Target: DinB-like domain-containing protein from Bacillales (possibly one domain of the full protein): MKLVAFFPYRNDVRKILIPYLNQLTEEQWYATHPAHPNSIAWIVEHIARSEDEWINVISFKGTCQLSKTMDHPQQILQAYIDIRNQTDLKLNSMIYDEYAPAIQLPRFSDGWEPPSAPTLRWIFHHVFDHESYHVGQIGVIARLNGFPGPLF

Binder: a nanobody, numbered sequentially along the chain, whose starting sequence is: QVQLQESGGGLVQAGDSLRLSCAASGRTFSIYAMGWFRQAPGKEREFVAASGKNTYYADSVKGRFTISRNNAKNTVYLQMNSLKPEDTAVYYCVARLYGGLDVVEVEGLYDYWGQGTQVTVSS

Backbone model:
Amino acid sequence: MKLVAFFPYRNDVRKILIPYLNQLTEEQWYATHPAHPNSIAWIVEHIARSEDEWINVISFKGTCQLSKTMDHPQQILQAYIDIRNQTDLKLNSMIYDEYAPAIQLPRFSDGWEPPSAPTLRWIFHHVFDHESYHVGQIGVIARLNGFPGPLF
Amino acid sequence: QVQLQESGGGLVQAGDSLRLSCAASGRTFSIYAMGWFRQAPGKEREFVAASGKNTYYADSVKGRFTISRNNAKNTVYLQMNSLKPEDTAVYYCVARLYGGLDVVEVEGLYDYWGQGTQVTVSS
């Protein structure tokens, strides 16, 4: 069984999010609020960089694939798109191994530990869950700043 | 573009103390974490300490080394007490930009590296 078969709906959230982000003004991308100080720009970059780091550095022991700096919303959105295209290529090339050992993780500085054994399958699952969690925050930030969130 | 400038290395005796400094310049508003890696002759680079949201230390230096950070000056300090000959290495200042995981031990996640400063601890 290919590993990708465990994640058939991984792109459903971004099918809604990408058109929504394309319609935002630069002001909306960078709006902040004291109750939630991270902007949509920060969150979208964080989703993309976390995916890059989990997969390319932590799991495959390589280097980050995304540019070190992203100065404009269009660059941030493109990075979000590009890293998932790479993730999809990796997923489609891999066979699921139910006996695969857990990936050795570094220590997280906030003391976070995975709630399950961090197999490669779990790491991909976590990447997609982490994306959905932050997409929910984008909706909150939008409403706090007086404009609509994405419609699901 | 972030530039890192280390200072404070040198030759000391076992049991002595030494303080390293590293100042960041350039696009410093994006720096999430600053810290130190070291490389002994013939060995792979290894994590020493970092200051980001929290502080973290390699097990080999915990209790002996203290990292601190002055955000107003974009400077990180490494106070090294009770030095041992095995602490002999080139010490590299590192900086990591915002955006990713809250992980400080992995050299592949650091965007910027200083030129290094030599610390030699003689027995």

No laboratory measurements stand behind this text: the structures and the binding outcomes alike are computational predictions.

## Step 1: G99->L and V103->F

The G99->L, V103->F variant is expected to show far weaker binding than the running best, which at this point is the starting design. Both positions lie in CDR3. Before the change, G99 makes a backbone H-bond to target H46, on a helix, and V103 packs against target P106 and F108, in a loop. Afterwards, neither new side chain can be placed reliably, so the fate of these contacts is unclear. One possible reason is that two much bulkier side chains do not fit the space, but the pair is not separated here. The starting design is kept.

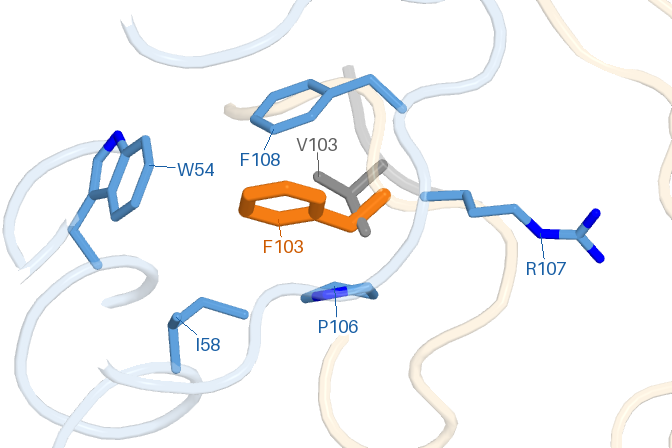
Close-up of V103->F, with the old side chain in gray, the new one in orange and target residues W54, I58, P106, R107 and F108 in blue. Only one of the repeated predictions is pictured each time, with dashes for its possible hydrogen bonds; only those that persist from model to model count as bonds in the text.

## Step 2: Y56->L

In simulations of the complex with the target, the Y56->L variant is predicted to bind more favorably than the running best. Y56, in CDR2, has no steady contact with the target. L56 packs on target R107, and binder E105 additionally packs on target P106. The likely benefit is that a nonpolar side chain turns an idle position into a contact. L56 is carried forward.

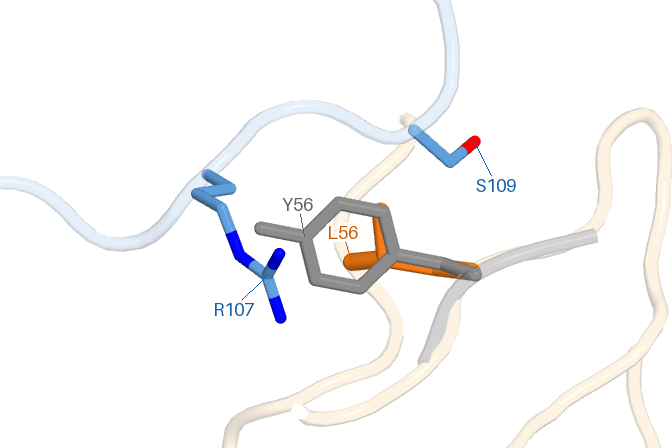
Close-up of Y56->L with target residues R107 and S109.

## Step 3: L109->R

Bearing the L109->R substitution, the binder is predicted to bind the target far less strongly. L109, in CDR3, packs on target E53 and V57, both on a helix. R109 keeps its contact with E53 and adds a salt bridge to it, but no longer packs on V57. Binder V106 picks up V57, while G100 loses its backbone H-bond to E53. The new salt bridge does not compensate in the prediction, perhaps because a charged side chain suits nonpolar V57 poorly. The running best keeps L109.

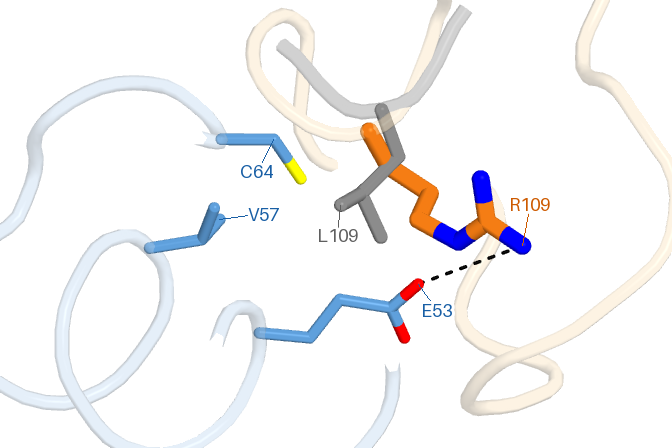
Close-up of L109->R with target residues E53, V57 and C64.

## Step 4: N54->K and L101->I

The N54->K, L101->I variant is expected to show stronger binding than the running best. In CDR2, N54 packs on target S109 and D110; K54 still packs on D110 and makes a backbone H-bond to S109. Next to it, binder K53 gains a salt bridge with D110 and a backbone H-bond to S109. In CDR3, L101 packs on target S50, E53, W54 and F108; I101 gives up F108 for I58 and retains the backbone H-bond to E53. Binder D59 loses its salt bridge with R107. Added positive charge beside D110 plausibly helps, though the two replacements cannot be credited separately. Both are carried forward.

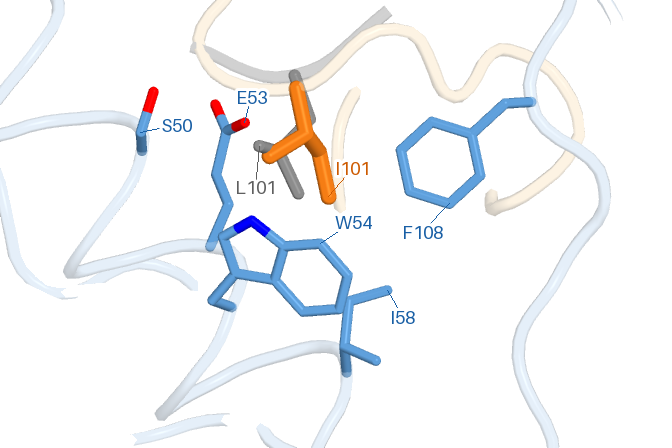
Close-up of L101->I with target residues S50, E53, W54, I58 and F108.

## Step 5: K54->G and L56->K

In simulations of the complex with the target, the K54->G, L56->K variant is predicted to bind far less favorably than the running best. K54 packs on target D110 and makes a backbone H-bond to S109; G54 has no steady target contact. Binder K53 also loses its salt bridge with D110 and its backbone H-bond to S109. At position 56, leucine's packing on target R107 gives way to a lysine close to that arginine. Like charges repel, which probably contributes, but the two replacements are not tested apart. K54 and L56 both stay.

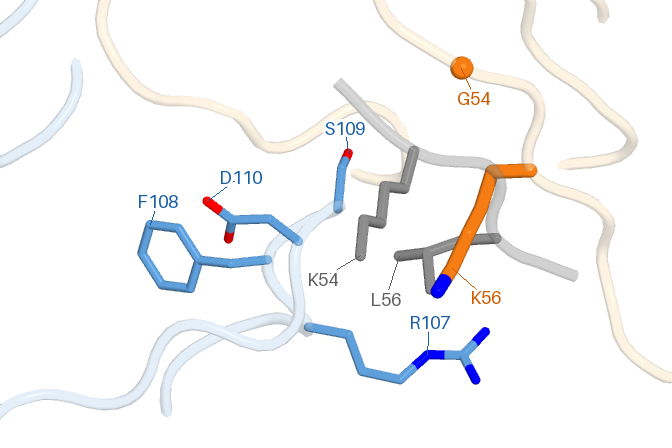
Close-up of L56->K and K54->G with target residues R107, F108, S109 and D110.

## Step 6: G99->N and L109->I

Bearing the G99->N and L109->I substitutions, the binder is predicted to bind the target less strongly. N99 keeps the backbone H-bond to target H46 and adds packing on W42. I109, however, only grazes E53 and V57, where L109 packs on both. Binder D59 regains a salt bridge with R107, and V103 reaches I58, but V104 loses its contact with S109. The weakened packing at position 109 is a plausible cause, though the paired change leaves N99's own effect open. The running best is unchanged.

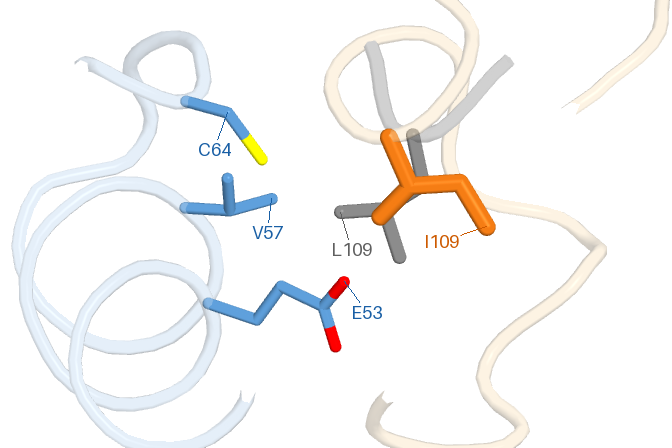
Close-up of L109->I with target residues E53, V57 and C64.

## Step 7: L109->V

The L109->V variant is expected to show weaker binding than the running best. V109 still packs on target E53 but no longer on V57. Binder D59 gains a salt bridge with R107, and V104 loses its packing on S109. Valine is nonpolar like leucine but smaller, so the likely shortfall is size rather than polarity. L109 remains.

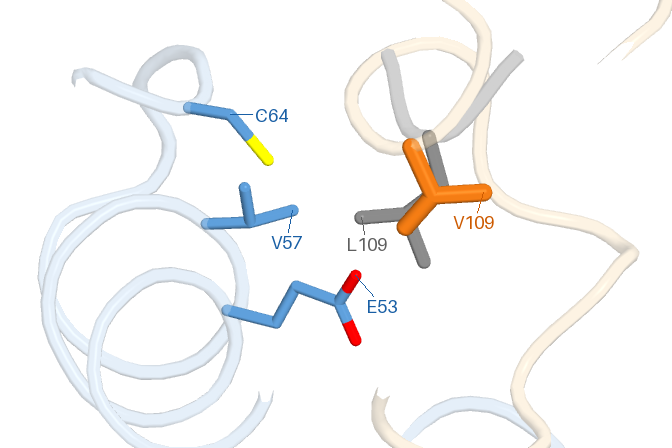
Close-up of L109->V with target residues E53, V57 and C64.

## Step 8: Y57->L and G100->P

In simulations of the complex with the target, the Y57->L, G100->P variant is predicted to bind about as favorably as the running best. Y57, in CDR2, makes a backbone H-bond to target R107, and L57 makes the same bond. In CDR3, G100 makes backbone H-bonds to H46 and E53; P100 instead packs on R49, S50 and E53. Elsewhere, binder D59 gains a salt bridge with R107, while G99 loses its backbone H-bond to H46. Gains and losses may simply offset each other. Neither replacement is adopted.

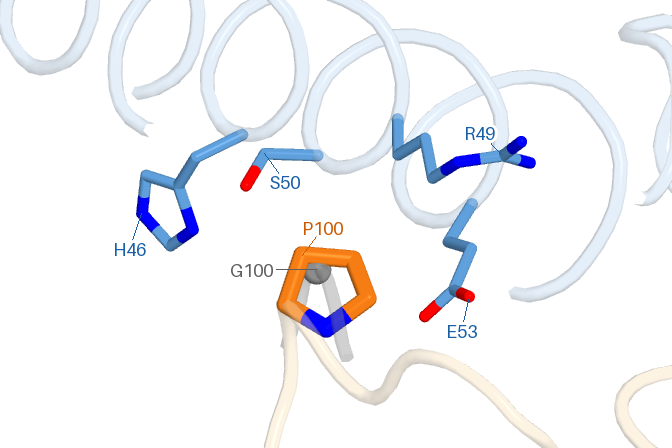
Close-up of G100->P with target residues H46, R49, S50 and E53.

## Step 9: L56->I and R96->Y

Bearing the L56->I and R96->Y substitutions, the binder is predicted to bind the target far less strongly. I56 packs on target S109 rather than R107. In CDR3, R96 forms a salt bridge with target E53; Y96 replaces it with an H-bond and packing on the same residue. Binder K53 also loses its salt bridge with D110. Exchanging a charge pair for a neutral contact is a likely part of the cost, but the two positions are not tested apart. L56 and R96 are retained.

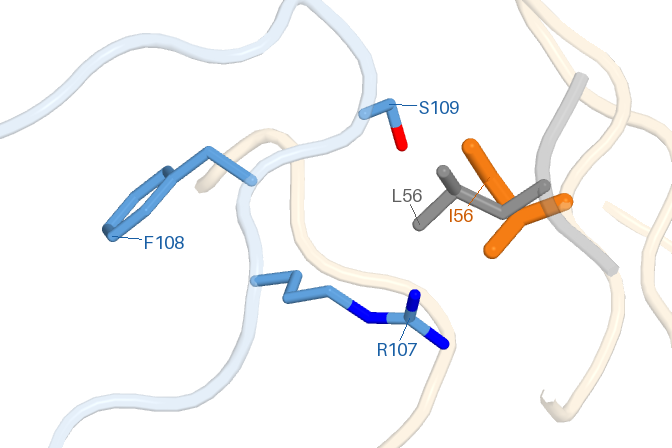
Close-up of L56->I with target residues R107, F108 and S109.

## Step 10: G99->Q and Y112->N

The G99->Q, Y112->N variant is expected to show stronger binding than the running best. Q99 keeps the backbone H-bond to target H46, packs on W42, E45 and H46, and uses its side chain to H-bond the backbone of W42. Y112, near the end of CDR3, makes only slight contact with K68 and T69; N112 makes none that is steady. Nearby, binder D111 shifts from K68 to S67, and G108 gains a backbone H-bond with C64. A long polar side chain at 99 plausibly explains the gain, though N112 could contribute. Both enter the running best.

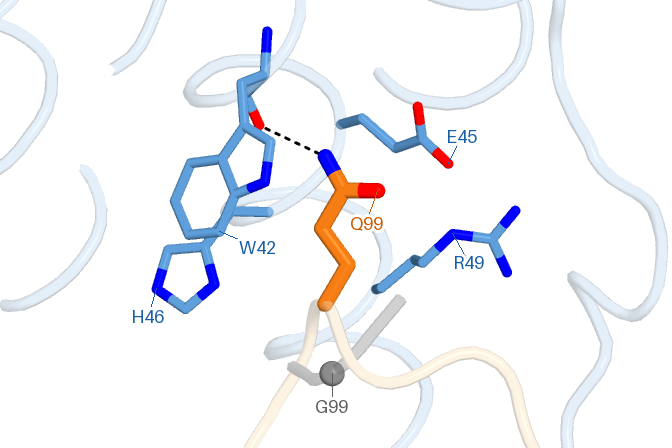
Close-up of G99->Q with target residues W42, E45, H46 and R49.

## Step 11: V103->L

In simulations of the complex with the target, the V103->L variant is predicted to bind far less favorably than the running best. L103 keeps V103's packing on target P106 and F108 and even adds I58. The only evident loss is Q99's packing on H46. These contacts do not account for so large a drop; crowding by the larger side chain is a possibility, not something they show. V103 stays.

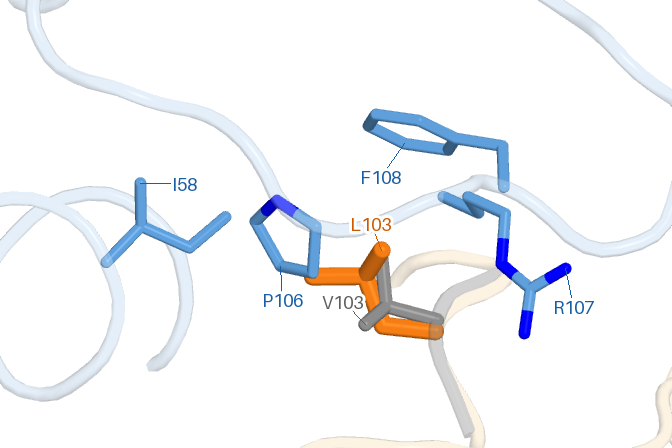
Close-up of V103->L with target residues I58, P106, R107 and F108.

## Step 12: Y32->E and I101->G

Bearing the Y32->E and I101->G substitutions, the binder is predicted to bind the target far less strongly. Y32, in CDR1, makes only slight contact with target T69. I101 packs on S50, E53, W54 and I58 and makes a backbone H-bond to E53. Neither replacement has a reliable modelled position. Glycine has no side chain to fill the place of isoleucine, a probable but not isolated cause. The running best is unchanged.

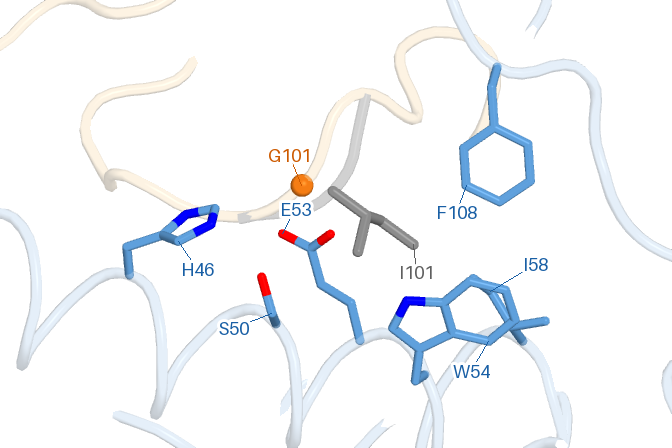
Close-up of I101->G with target residues H46, S50, E53, W54, I58 and F108.

## Step 13: R96->I and L109->T

The R96->I, L109->T variant is expected to show far weaker binding than the running best. R96 has its salt bridge with target E53, and L109 packs on E53 and V57. The new side chains are not placed with confidence. Isoleucine cannot form a salt bridge, and threonine is smaller and more polar than leucine; either change could hurt, and their shares are unknown. R96 and L109 remain.

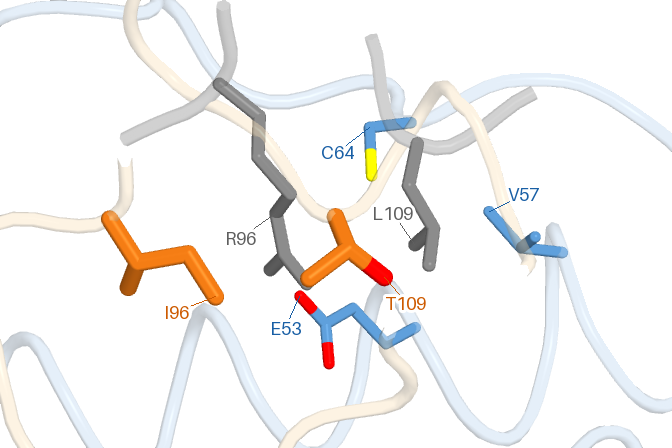
Close-up of L109->T and R96->I with target residues E53, V57 and C64.

## Step 14: D102->Q

In simulations of the complex with the target, the D102->Q variant is predicted to bind less favorably than the running best. D102, in CDR3, uses its side chain to H-bond target S109 and the backbone of S109 and D110, despite sitting near the like-charged D110. Q102 keeps backbone H-bonding to S109 and packs on D110, but those side-chain H-bonds disappear. Binder K53 also loses its salt bridge with D110. Removing the like charge apparently does not repay the lost polar contacts. D102 is kept.

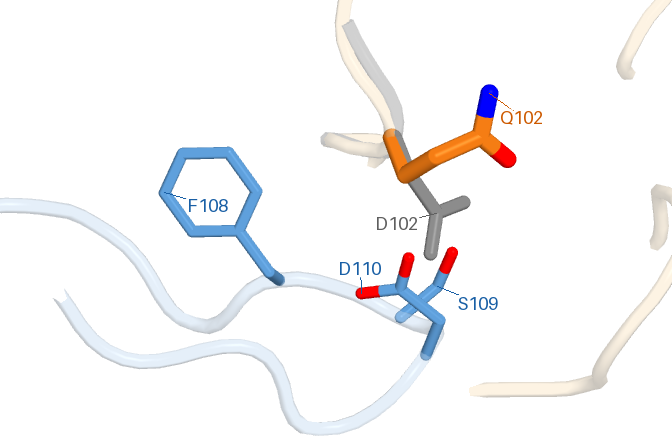
Close-up of D102->Q with target residues F108, S109 and D110.

## Step 15: L56->V

Bearing the L56->V substitution, the binder is predicted to bind the target less strongly. L56 packs on target R107 and S109; V56 packs only on S109. Binder E105 loses its packing on P106 and its side-chain H-bond to the backbone of R107, while D59 gains a salt bridge with R107. Valine's smaller side chain probably serves the arginine less well. L56 stays.

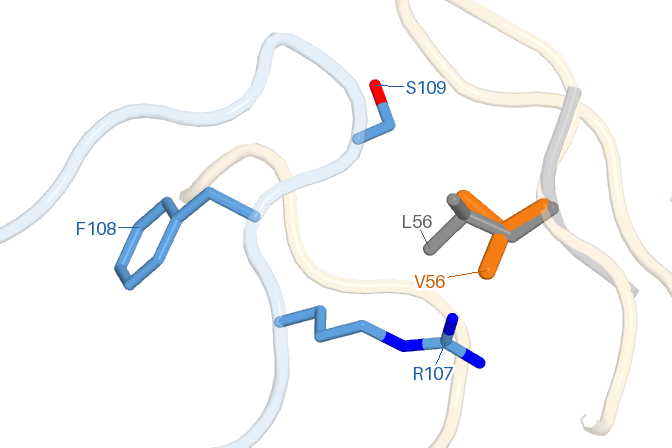
Close-up of L56->V with target residues R107, F108 and S109.

## Overall best and what the target favors

The overall best is the design from step 10, carrying N54->K, Y56->L, G99->Q, L101->I and Y112->N. Its predicted binding is far stronger than that of the starting design: QVQLQESGGGLVQAGDSLRLSCAASGRTFSIYAMGWFRQAPGKEREFVAASGKKTLYADSVKGRFTISRNNAKNTVYLQMNSLKPEDTAVYYCVARLYQGIDVVEVEGLYDNWGQGTQVTVSS

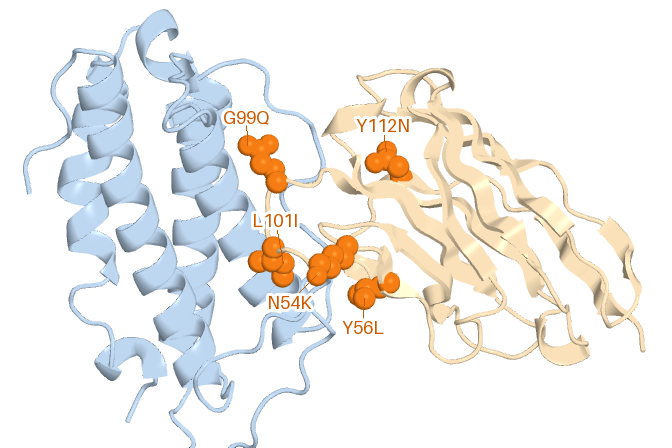
The whole final complex, with the target in pale blue, the binder in pale orange and the side chains that differ from the start as orange spheres.

The predictions favor a binder that joins nonpolar packing to well-placed charge. Against the helices, position 109 wants leucine: arginine and valine each do worse alone, and isoleucine and threonine do worse in combinations. Position 101 favors a sizable nonpolar side chain among S50, E53, W54 and I58; isoleucine arrives in a better pair, and glycine appears in a much weaker one. R96 is best kept opposite E53, although both of its replacements were tested alongside other changes. At 99, glutamine suits W42, E45 and H46, with some doubt because Y112->N came with it.

Against the loops, position 56 favors leucine over R107; valine does worse alone, and lysine and isoleucine do worse in pairs. Lysine at 54, beside K53, appears to suit the surroundings of D110, though it was only tested in pairs. D102 is worth keeping for its H-bonds to S109. V103 should stay small beside P106 and F108, since even leucine alone is predicted to be much worse. What to avoid is positive charge at 56 or 109, a smaller side chain at either position, and the assumption that one added contact or salt bridge will outweigh what it displaces.